Q: The target is a TetR family transcriptional regulator from Mycobacteriaceae, with this sequence: MIAQELENRNPALFDELRRTEKPTNEQSDAVIDVLSDALMKTFGPDWVPNDYGLKIERAIDAYLETWPIYR

The starting antibody Fv is: VH: EVQLQQSGTVLARPGTSVKMSCKASGYTFTSNIIHWVKQRPGQGLEWIGSINLDNGNTNYKQKFKGKAKLTAVTSASTAYMEVNSLTNEDSAVYYCTRVFLYYALDYWGQGTLVTVSA VL: DIQMTQTTSSLSASLGDRVTIGCRASQDIRRRVNWYQQKPDGAVRLLIYYSNSLASGVPSRFSGSGSGTHFSLTISNLEQEDIGTYFCHQNNGSLSTFGSGTKLEIK

Predicted structure:
């Protein structure tokens, strides 16, 4: 999920993250921007994410649970 | 850098309408959804509705359906809000703000002050 | 549907203090709470999203916590620029709701 969206939308960031154990705050900000954009594009007329959007939502939850941004 | 520039202060009479603008610029991979928020003097923040600048789809808080009208000119990245049938209860600062991850609001316009008086 | 309650309407504190502002949701919203600061001139900025993640440019003396229905915002080492009103917020896509705000003054 995250890897697919990153590889498509920000391949440079995708390559950077493959070489790291823990993202920097700047890398996390960029990951979140990519996933936020992808999520918002899944809303239908009812303003509810579709099934793919719900998977993105869970991926964002998992990312921020693992890597909270404290600065 | 993302910026939301709002139109200037409005002095209006009861029963008239006002249309205000919010121009978005400087975004990259982030969403083009704009929230509108009302704040009466000395009061808290109240969501009015949202608009997707890419396709014009809208979502309104129930109490503002028919009262507020959200539109957009997608090519100009500009959102508009019209408030009709103005009363003193519509005297407020109106903010536009950008929707971000988990529906947080990461950039806010400076606000448009609307004063309704006889 | 979802109400956000801030029972403290105002706080007075001294420079260097640690202050904590609470917020309660009327139903389980997991960690999907956001915090905003409104300066006295009306300017609003995002401080924290997803309960405890800091927005870009927000100093580390701000922190958030909580899950489910109980949330808090903590400001360590209070500075003069922290004067303002603090709002908690939830948005599920279809409905966006703010707490009533907690005004912070420096005595």
């Amino acid at each position: 999920m995250i890897a697919q969206e990153l590889e498509n939308r920000n391949p440079a960031l995708f390559d950077e993250l493959r070489r790291t154990e823990k993202p920097t705050n700047e890398q996390s900000d960029a990951v979140i921007d990519v996933l936020s954009d992808a999520l918002m594009k899944t809303f239908g007329p009812d303003w509810v994410p579709n099934d793919y959007g719900l998977k993105i939502e869970r991926a964002i939850d998992a990312y921020l649970e693992t890597w909270p941004i404290y600065r | 850098e993302v910026q939301l520039q709002q139109s200037g202060t409005v002095l209006a009479r009861p029963g008239t309408s006002v249309k205000m603008s919010c121009k978005a610029s400087g975004y990259t991979f982030t969403s083009n959804i704009i929230h509108w928020v009302k704040q009466r003097p000395g009061q808290g923040l109240e969501w009015i509705g949202s608009i997707n600048l890419d396709n014009g789809n809208t979502n309104y808080k129930q109490k503002f359906k028919g009262k507020a009208k959200l539109t957009a000119v997608t090519s100009a990245s500009t959102a508009y809000m019209e408030v009709n049938s103005l009363t003193n209860e519509d005297s407020a600062v109106y903010y536009c703000t950008r929707v971000f991850l988990y529906y947080a609001l990461d950039y806010w316009g400076q606000g448009t002050l609307v004063t309704v008086s006889a | 549907d979802i109400q956000m309650t801030q029972t403290t309407s105002s706080l007075s504190a001294s420079l260097g203090d640690r202050v904590t502002i609470g917020c309660r949701a009327s139903q389980d919203i997991r960690r999907r709470v956001n915090w905003y600061q409104q300066k006295p001139d009306g300017a609003v900025r995002l401080l924290i999203y997803y309960s405890n993640s800091l927005a870009s440019g927000v100093p580390s003396r701000f922190s958030g916590s909580g899950s489910g229905t109980h949330f808090s915002l903590t400001i360590s080492n209070l500075e003069q620029e922290d004067i303002g009103t603090y709002f908690c917020h939830q948005n599920n896509g279809s409905l966006s709701t703010f707490g009533s705000g907690t005004k912070l003054e420096i005595k």

A: All structures and outcomes here are computed rather than measured, so real binding may differ.

Q: Numbering each chain sequentially, what comes of swapping heavy-chain Tyr103 to Trp in CDR-H3 and light-chain Arg31 to Lys in CDR-L1? The tyrosine hydrogen-bonds to target Glu57, and the arginine forms a salt bridge with target Glu65.

A: The modelled interface improves, and this mutant becomes the template. Lysine keeps the salt bridge, while tryptophan loses the hydrogen bond and only grazes Glu57. These contacts do not explain the gain.

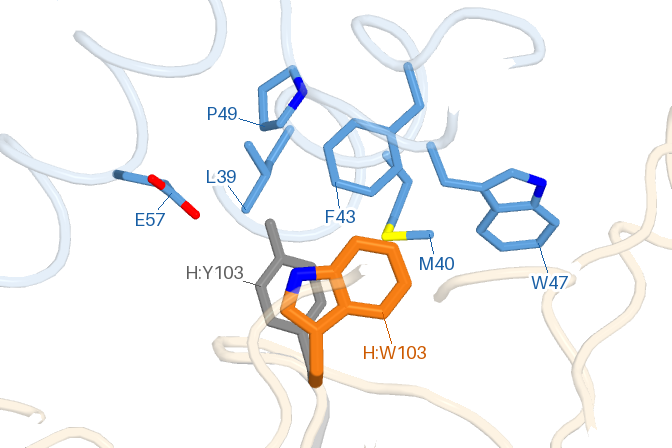
Heavy-chain Tyr103 to Trp near target Leu39, Phe43 and Glu57, with the old side chain gray, the new one orange and target residues blue. In every panel, a dashed line is a polar contact in that particular model; a bond that most other predictions lack is treated as absent in the text.

Q: What about heavy-chain Phe100 to Arg in CDR-H3, with light-chain Arg32 to Lys in CDR-L1? Phe100 rests on target Ile32 and Ser36, and Arg32 pairs with target Glu57 and Asp61.

A: The pair is computed to be favorable, and both swaps enter the template. Arg100 forms salt bridges with target Asp33 and Asp37, while Lys32 keeps only Glu57. The hydrogen bond to target Ser36 passes from the backbone of heavy-chain Leu101 to that of Tyr102. A positive charge plausibly suits this acidic helix, though neither swap is tested alone.

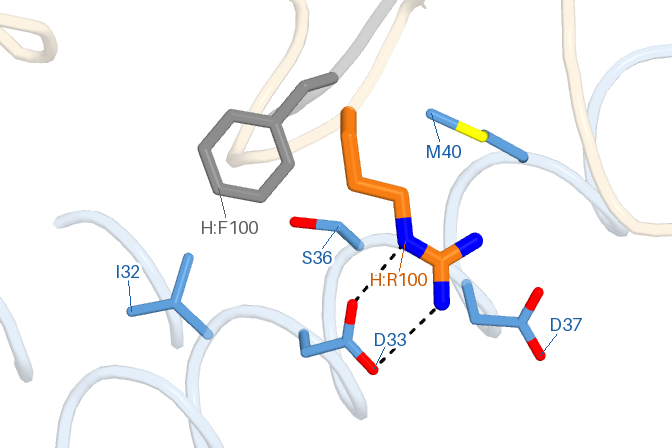
Heavy-chain Phe100 to Arg beside target Ile32, Asp33, Ser36 and Asp37.

Q: In CDR-L2, light-chain Asn52 skims target residues 68 to 70, and Ser53 hydrogen-bonds to the backbone of target Ile69. How do Asn52 to Asp and Ser53 to Lys fare?

A: The modelled interface deteriorates, so the template stays. Asp52 makes little contact, and Lys53 lies against target Leu64 and Ile69 without the serine's bond. The backbone bond between light-chain Leu54 and Ile69 also goes, suggesting a disturbed fit between the loops.

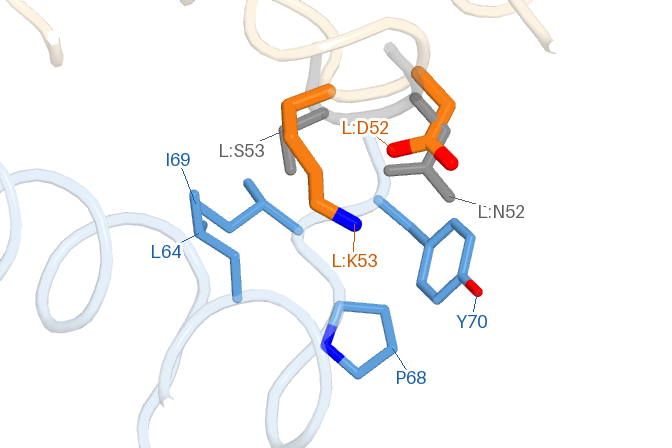
Light-chain Ser53 to Lys and Asn52 to Asp near target Leu64, Pro68, Ile69 and Tyr70.

Q: Light-chain Tyr50 in CDR-L2 covers target Asp61 and Leu64 and hydrogen-bonds to Glu65, while light-chain Ser94 in CDR-L3 touches target Trp47. What follows from Tyr50 to Ser and Ser94 to Gly?

A: This mutant is computed to be unfavorable and is dropped. Ser50 hardly reaches Leu64, and Gly94 hardly reaches Trp47. Serine has a hydroxyl but lacks tyrosine's reach and broad ring, a likely cost, although the glycine may contribute.

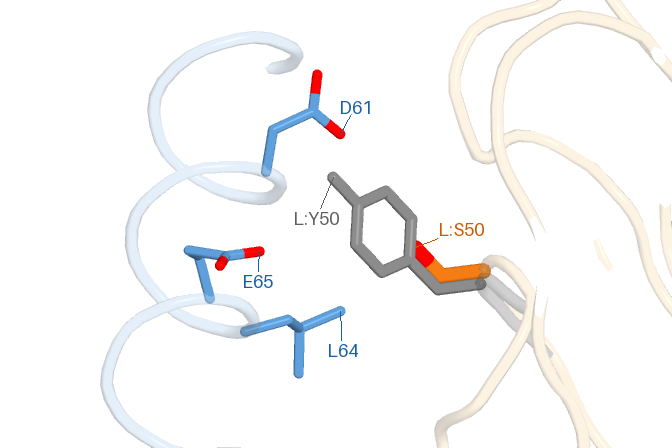
Light-chain Tyr50 to Ser beside target Asp61, Leu64 and Glu65.

Q: Suppose the swaps are light-chain Ser53 to Asn and Ser94 to Pro, where the serines meet target Ile69 and Trp47 respectively?

A: The modelled interface deteriorates, and neither is kept. Asn53 preserves the bond to the Ile69 backbone but now leans on target Leu64, and Pro94 still touches Trp47. The contacts offer no clear cause.

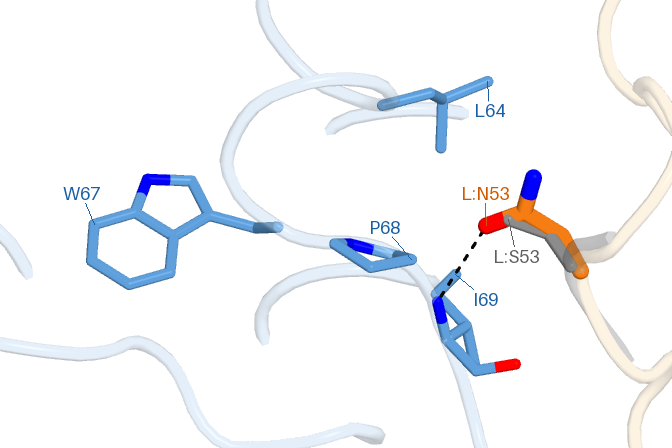
Light-chain Ser53 to Asn near target Leu64, Pro68 and Ile69.

Q: And light-chain Ser53 to Leu alone, replacing the hydroxyl that bonds to target Ile69?

A: That swap is computed to be unfavorable, leaving the template as it is. Leucine contacts target Leu64 and Ile69 but cannot make the bond, and light-chain Leu54 loses its backbone pairing with Ile69. A small polar side chain seems to let these loops sit close together.

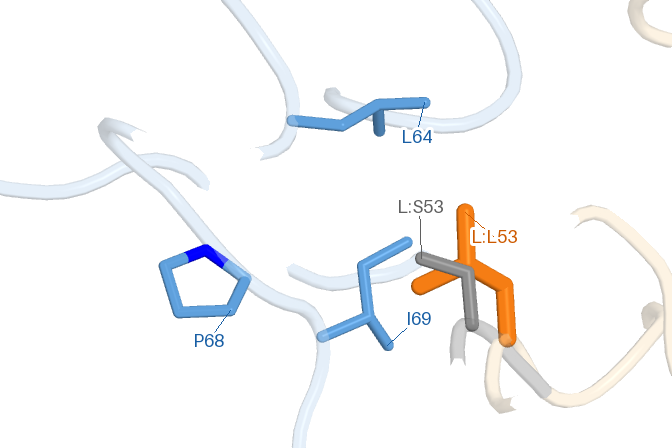
Light-chain Ser53 to Leu beside target Leu64, Pro68 and Ile69.

Q: Heavy-chain Ile33 in CDR-H1 sits against target Met40 and Trp47, and light-chain Ser56 in CDR-L2 brushes target Asp29 and Arg71. What do Ile33 to Asp and Ser56 to Gly do?

A: The modelled interface deteriorates sharply, and the mutant is discarded. The aspartate scarcely meets Met40 or Trp47, heavy-chain Ser50 and Asn52 lose Trp47, and Gly56 remains peripheral. Placing a charge against a hydrophobic patch is the likelier problem, since it sheds water without gaining a partner.

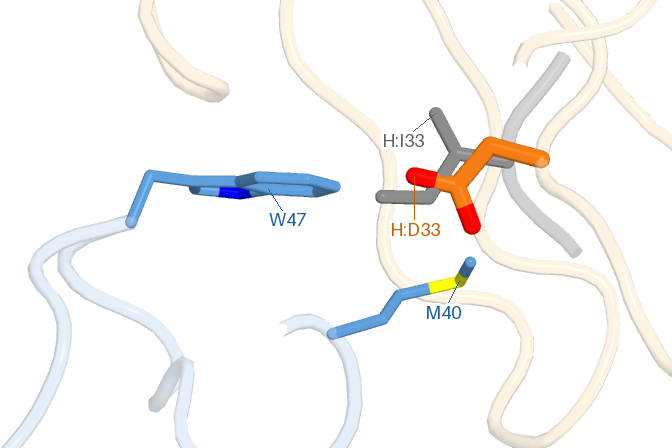
Heavy-chain Ile33 to Asp beside target Met40 and Trp47.

Q: How about heavy-chain Ile33 to Thr by itself, at that same contact with target Met40 and Trp47?

A: It is computed to be unfavorable, so isoleucine stays. Threonine holds Trp47 but loses Met40. Though branched like isoleucine, it is shorter and more polar, and probably covers too little of the patch.

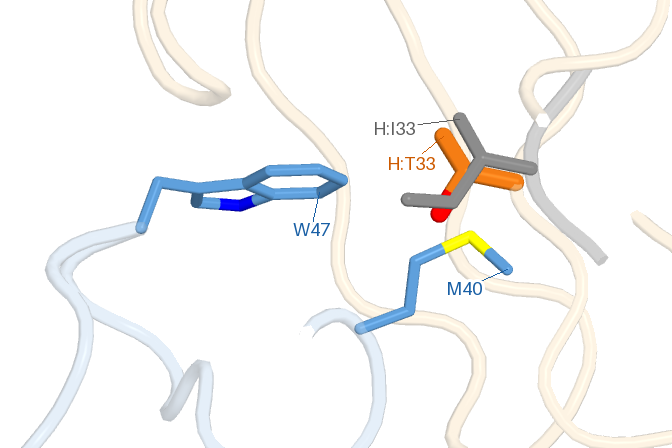
Heavy-chain Ile33 to Thr beside target Met40 and Trp47.

Q: Heavy-chain Asn59 in CDR-H2 contacts target Trp47, and heavy-chain Val99 in CDR-H3 contacts target Met40. What happens with Asn59 to Met and Val99 to Leu?

A: The modelled interface is about as good as before, and the template stands. Met59 adds target Asp46 to its Trp47 contact, while Leu99 only skims target Met40 and Phe43. Gains and losses may cancel.

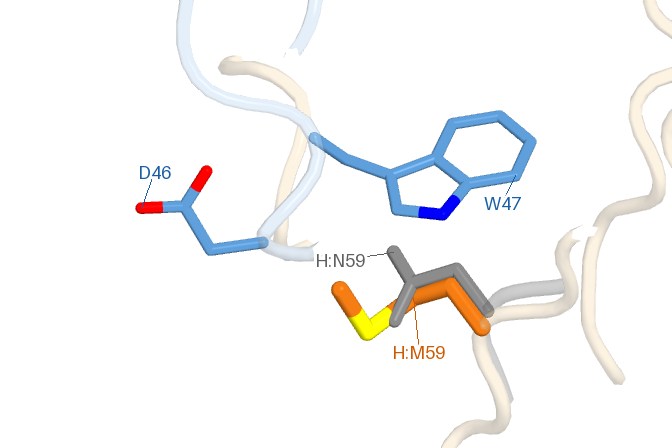
Heavy-chain Asn59 to Met beside target Asp46 and Trp47.

Q: What of light-chain Ser53 to Tyr with Ala55 to Gln in CDR-L2? The serine bonds to target Ile69, and the alanine's backbone to target Arg71.

A: They are computed to be strongly unfavorable and are not kept. Tyr53 spreads over target Leu64, Pro68 and Ile69, but both hydrogen bonds vanish, as does the one from light-chain Tyr50 to target Glu65. The added bulk may push CDR-L2 out of position.

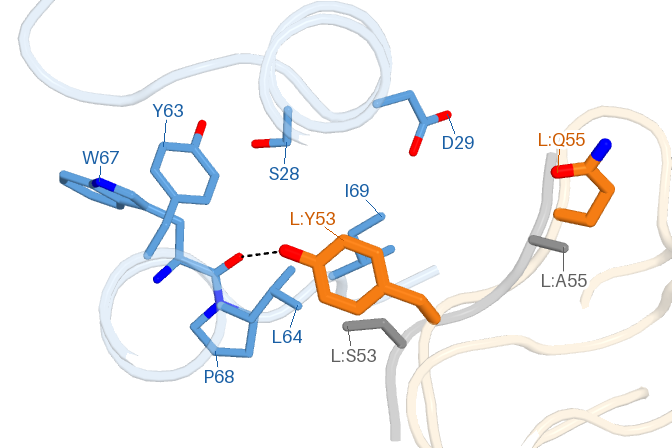
Light-chain Ser53 to Tyr and Ala55 to Gln near target Asp29, Leu64, Pro68 and Ile69.

Q: Light-chain Lys31 forms a salt bridge with target Glu65. How does Lys31 to Thr turn out?

A: The modelled interface deteriorates greatly, so lysine remains. Threonine has no stable contact with the target, and light-chain Tyr50 and Ser53 lose their bonds to target Glu65 and Ile69. Arginine and lysine both reach Glu65, so a long, positive side chain appears to anchor this region.

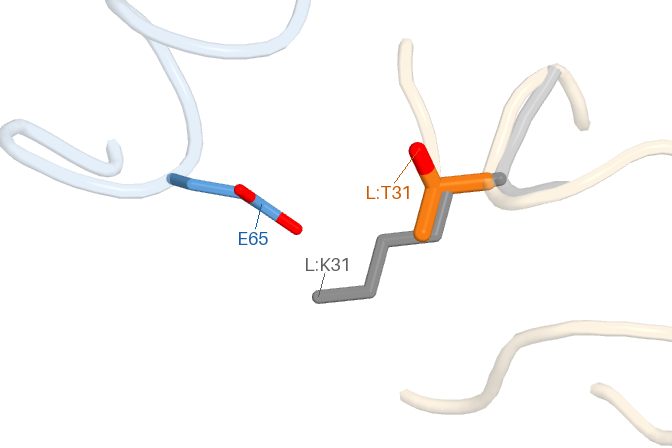
Light-chain Lys31 to Thr near target Glu65.

Q: And heavy-chain Ile33 to Met, where the isoleucine lies on target Met40 and Trp47?

A: This is computed to be roughly neutral, and the template is unchanged. Methionine keeps both contacts and adds target Phe43. Set beside threonine and aspartate, it suggests that sufficient hydrophobic bulk matters more than exact shape.

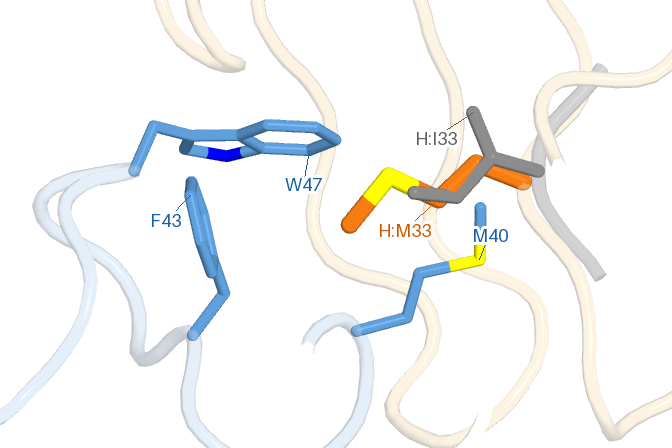
Heavy-chain Ile33 to Met beside target Met40, Phe43 and Trp47.

Q: In the template, heavy-chain Trp103 rests on target Leu39 and Phe43. What does Trp103 to Tyr, the starting residue, do?

A: The modelled interface improves, making this the template. Tyrosine keeps both contacts and restores the hydrogen bond to target Glu57, apparently serving hydrophobic and acidic neighbors at once. The first mutant's gain may therefore have come from light-chain Lys31, though the surrounding residues have since changed.

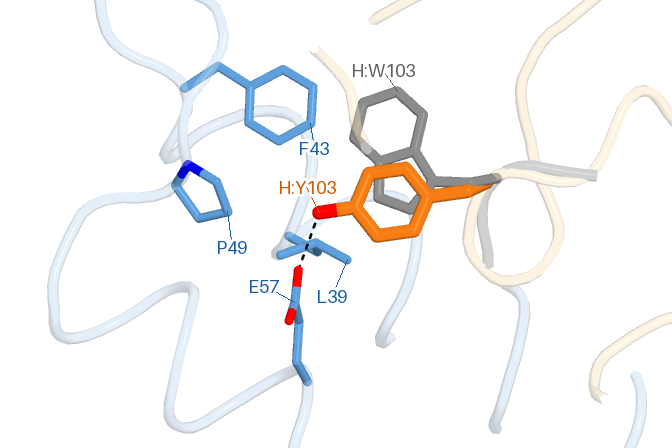
Heavy-chain Trp103 to Tyr among target Leu39, Phe43, Pro49 and Glu57.

Q: Light-chain Val33 in CDR-L1 has no lasting target contact, while light-chain Ser94 now touches target Trp47 and bonds to it backbone to backbone. What about Val33 to Leu with Ser94 to Pro?

A: The modelled interface comes out much the same, and neither is adopted. Leu33 stays clear of the target, and Pro94, which lacks a backbone NH, only brushes target Asp46 and Trp47. The lost bond seems dispensable here.

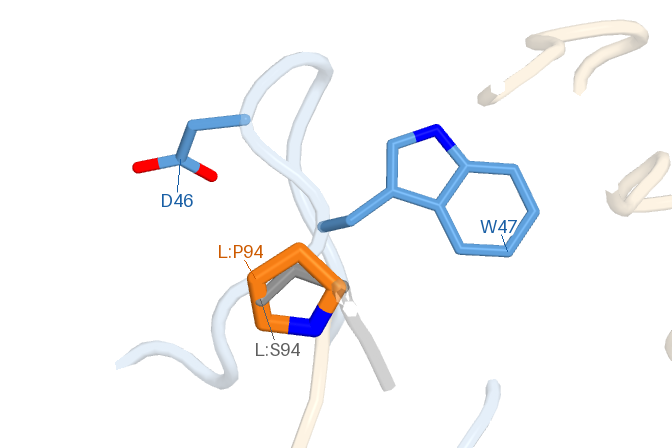
Light-chain Ser94 to Pro near target Asp46 and Trp47.

Q: How does heavy-chain Ser50 to Phe in CDR-H2 fare alongside light-chain Ser53 to Asn? The former serine touches target Trp47, and the latter bonds to target Ile69.

A: The combination is computed to be unfavorable and is set aside. Phe50 meets Trp47, but heavy-chain Asn52 loses that contact. Asn53 keeps the Ile69 bond and again presses on target Leu64. Both mutants carrying Asn53 fall behind, hinting that even asparagine is too large, though it is never tried alone.

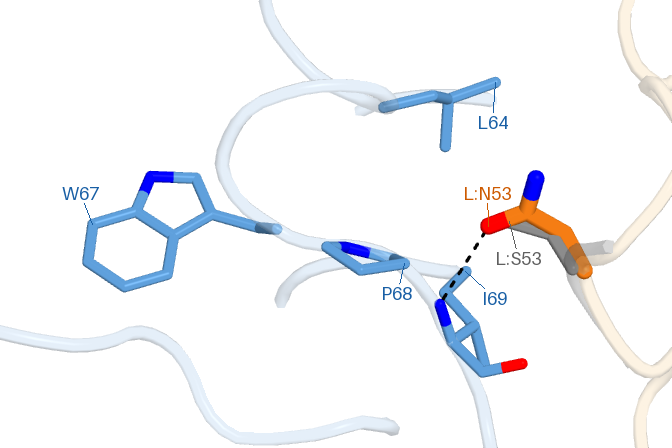
Light-chain Ser53 to Asn beside target Leu64, Pro68 and Ile69.

Q: What about heavy-chain Ser50 to Glu alone, at that contact with target Trp47?

A: The computed effect is close to nil, so serine stays. Glutamate still lies against Trp47 and finds no salt bridge to the target. The position seems to tolerate a longer, charged side chain without profiting from it.

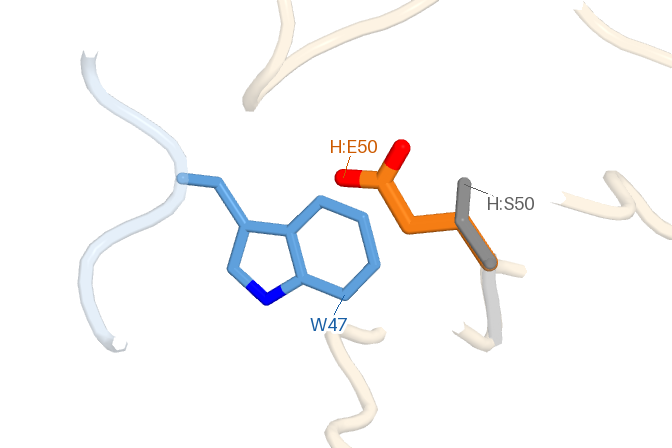
Heavy-chain Ser50 to Glu beside target Trp47.

Q: Heavy-chain Asn57 in CDR-H2 touches target Trp47, and the backbone of light-chain Ala55 bonds to target Arg71. What comes of Asn57 to Met and Ala55 to Tyr?

A: The modelled interface holds about level, and the template is retained. Met57 touches target Gly44 as well as Trp47. Tyr55 keeps the Arg71 bond, so bulk there is not necessarily harmful, although light-chain Ser53 loses its bond to target Ile69.

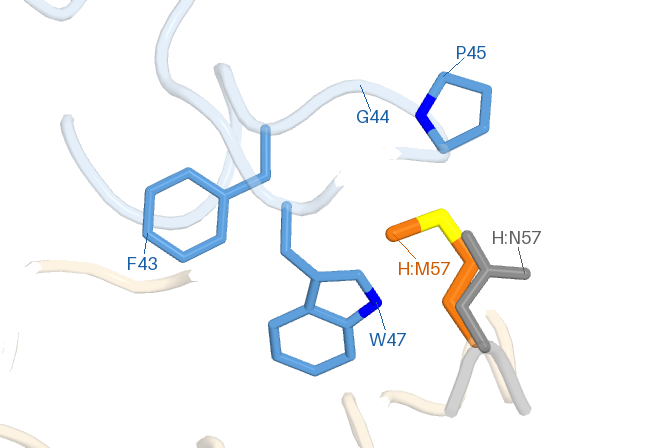
Heavy-chain Asn57 to Met near target Gly44, Pro45 and Trp47.

Q: Which design is best overall?

A: It is the template carrying heavy-chain Phe100 to Arg and light-chain Arg31 to Lys and Arg32 to Lys. Its interface is confidently predicted and computed to be far more favorable than the starting one.

Its sequence is: VH: EVQLQQSGTVLARPGTSVKMSCKASGYTFTSNIIHWVKQRPGQGLEWIGSINLDNGNTNYKQKFKGKAKLTAVTSASTAYMEVNSLTNEDSAVYYCTRVRLYYALDYWGQGTLVTVSA VL: DIQMTQTTSSLSASLGDRVTIGCRASQDIRKKVNWYQQKPDGAVRLLIYYSNSLASGVPSRFSGSGSGTHFSLTISNLEQEDIGTYFCHQNNGSLSTFGSGTKLEIK

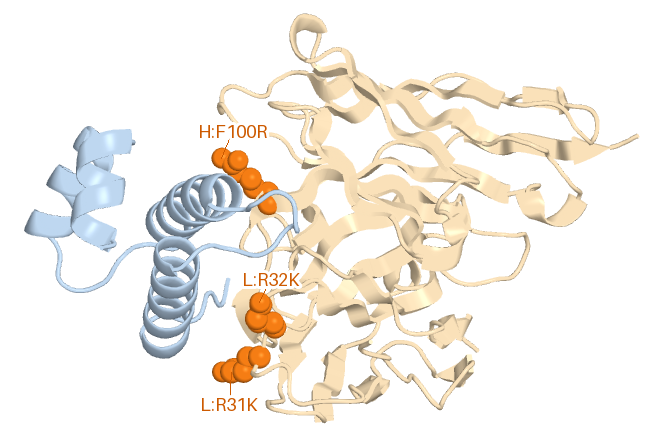
The final complex, with the target pale blue, the binder pale orange and side chains that differ from the start as orange spheres.

Q: What does this target want from a binder?

A: The predictions favor long, positive side chains facing its acidic helices: heavy-chain Arg100 at target Asp33 and Asp37, light-chain Lys32 at target Glu57, and, most clearly, light-chain Lys31 at target Glu65. They favor tyrosine where hydrophobic and acidic residues adjoin, with heavy-chain Tyr102 and Tyr103 around target Leu39 and Glu57, and light-chain Tyr50 over target Leu64 and Glu65.

The patch of target Met40, Phe43 and Trp47 suits isoleucine or methionine at heavy-chain 33. Light-chain 53 does best as serine, beside the backbone bonds from CDR-L2 to target Ile69 and Arg71.

The predictions argue against enlarging light-chain Ser53, putting a short polar or charged residue at heavy-chain 33, removing the charge at light-chain 31, and probably shrinking light-chain Tyr50. Larger side chains at heavy-chain 50, 57 and 59, around target Trp47, bring no computed gain in these mutants.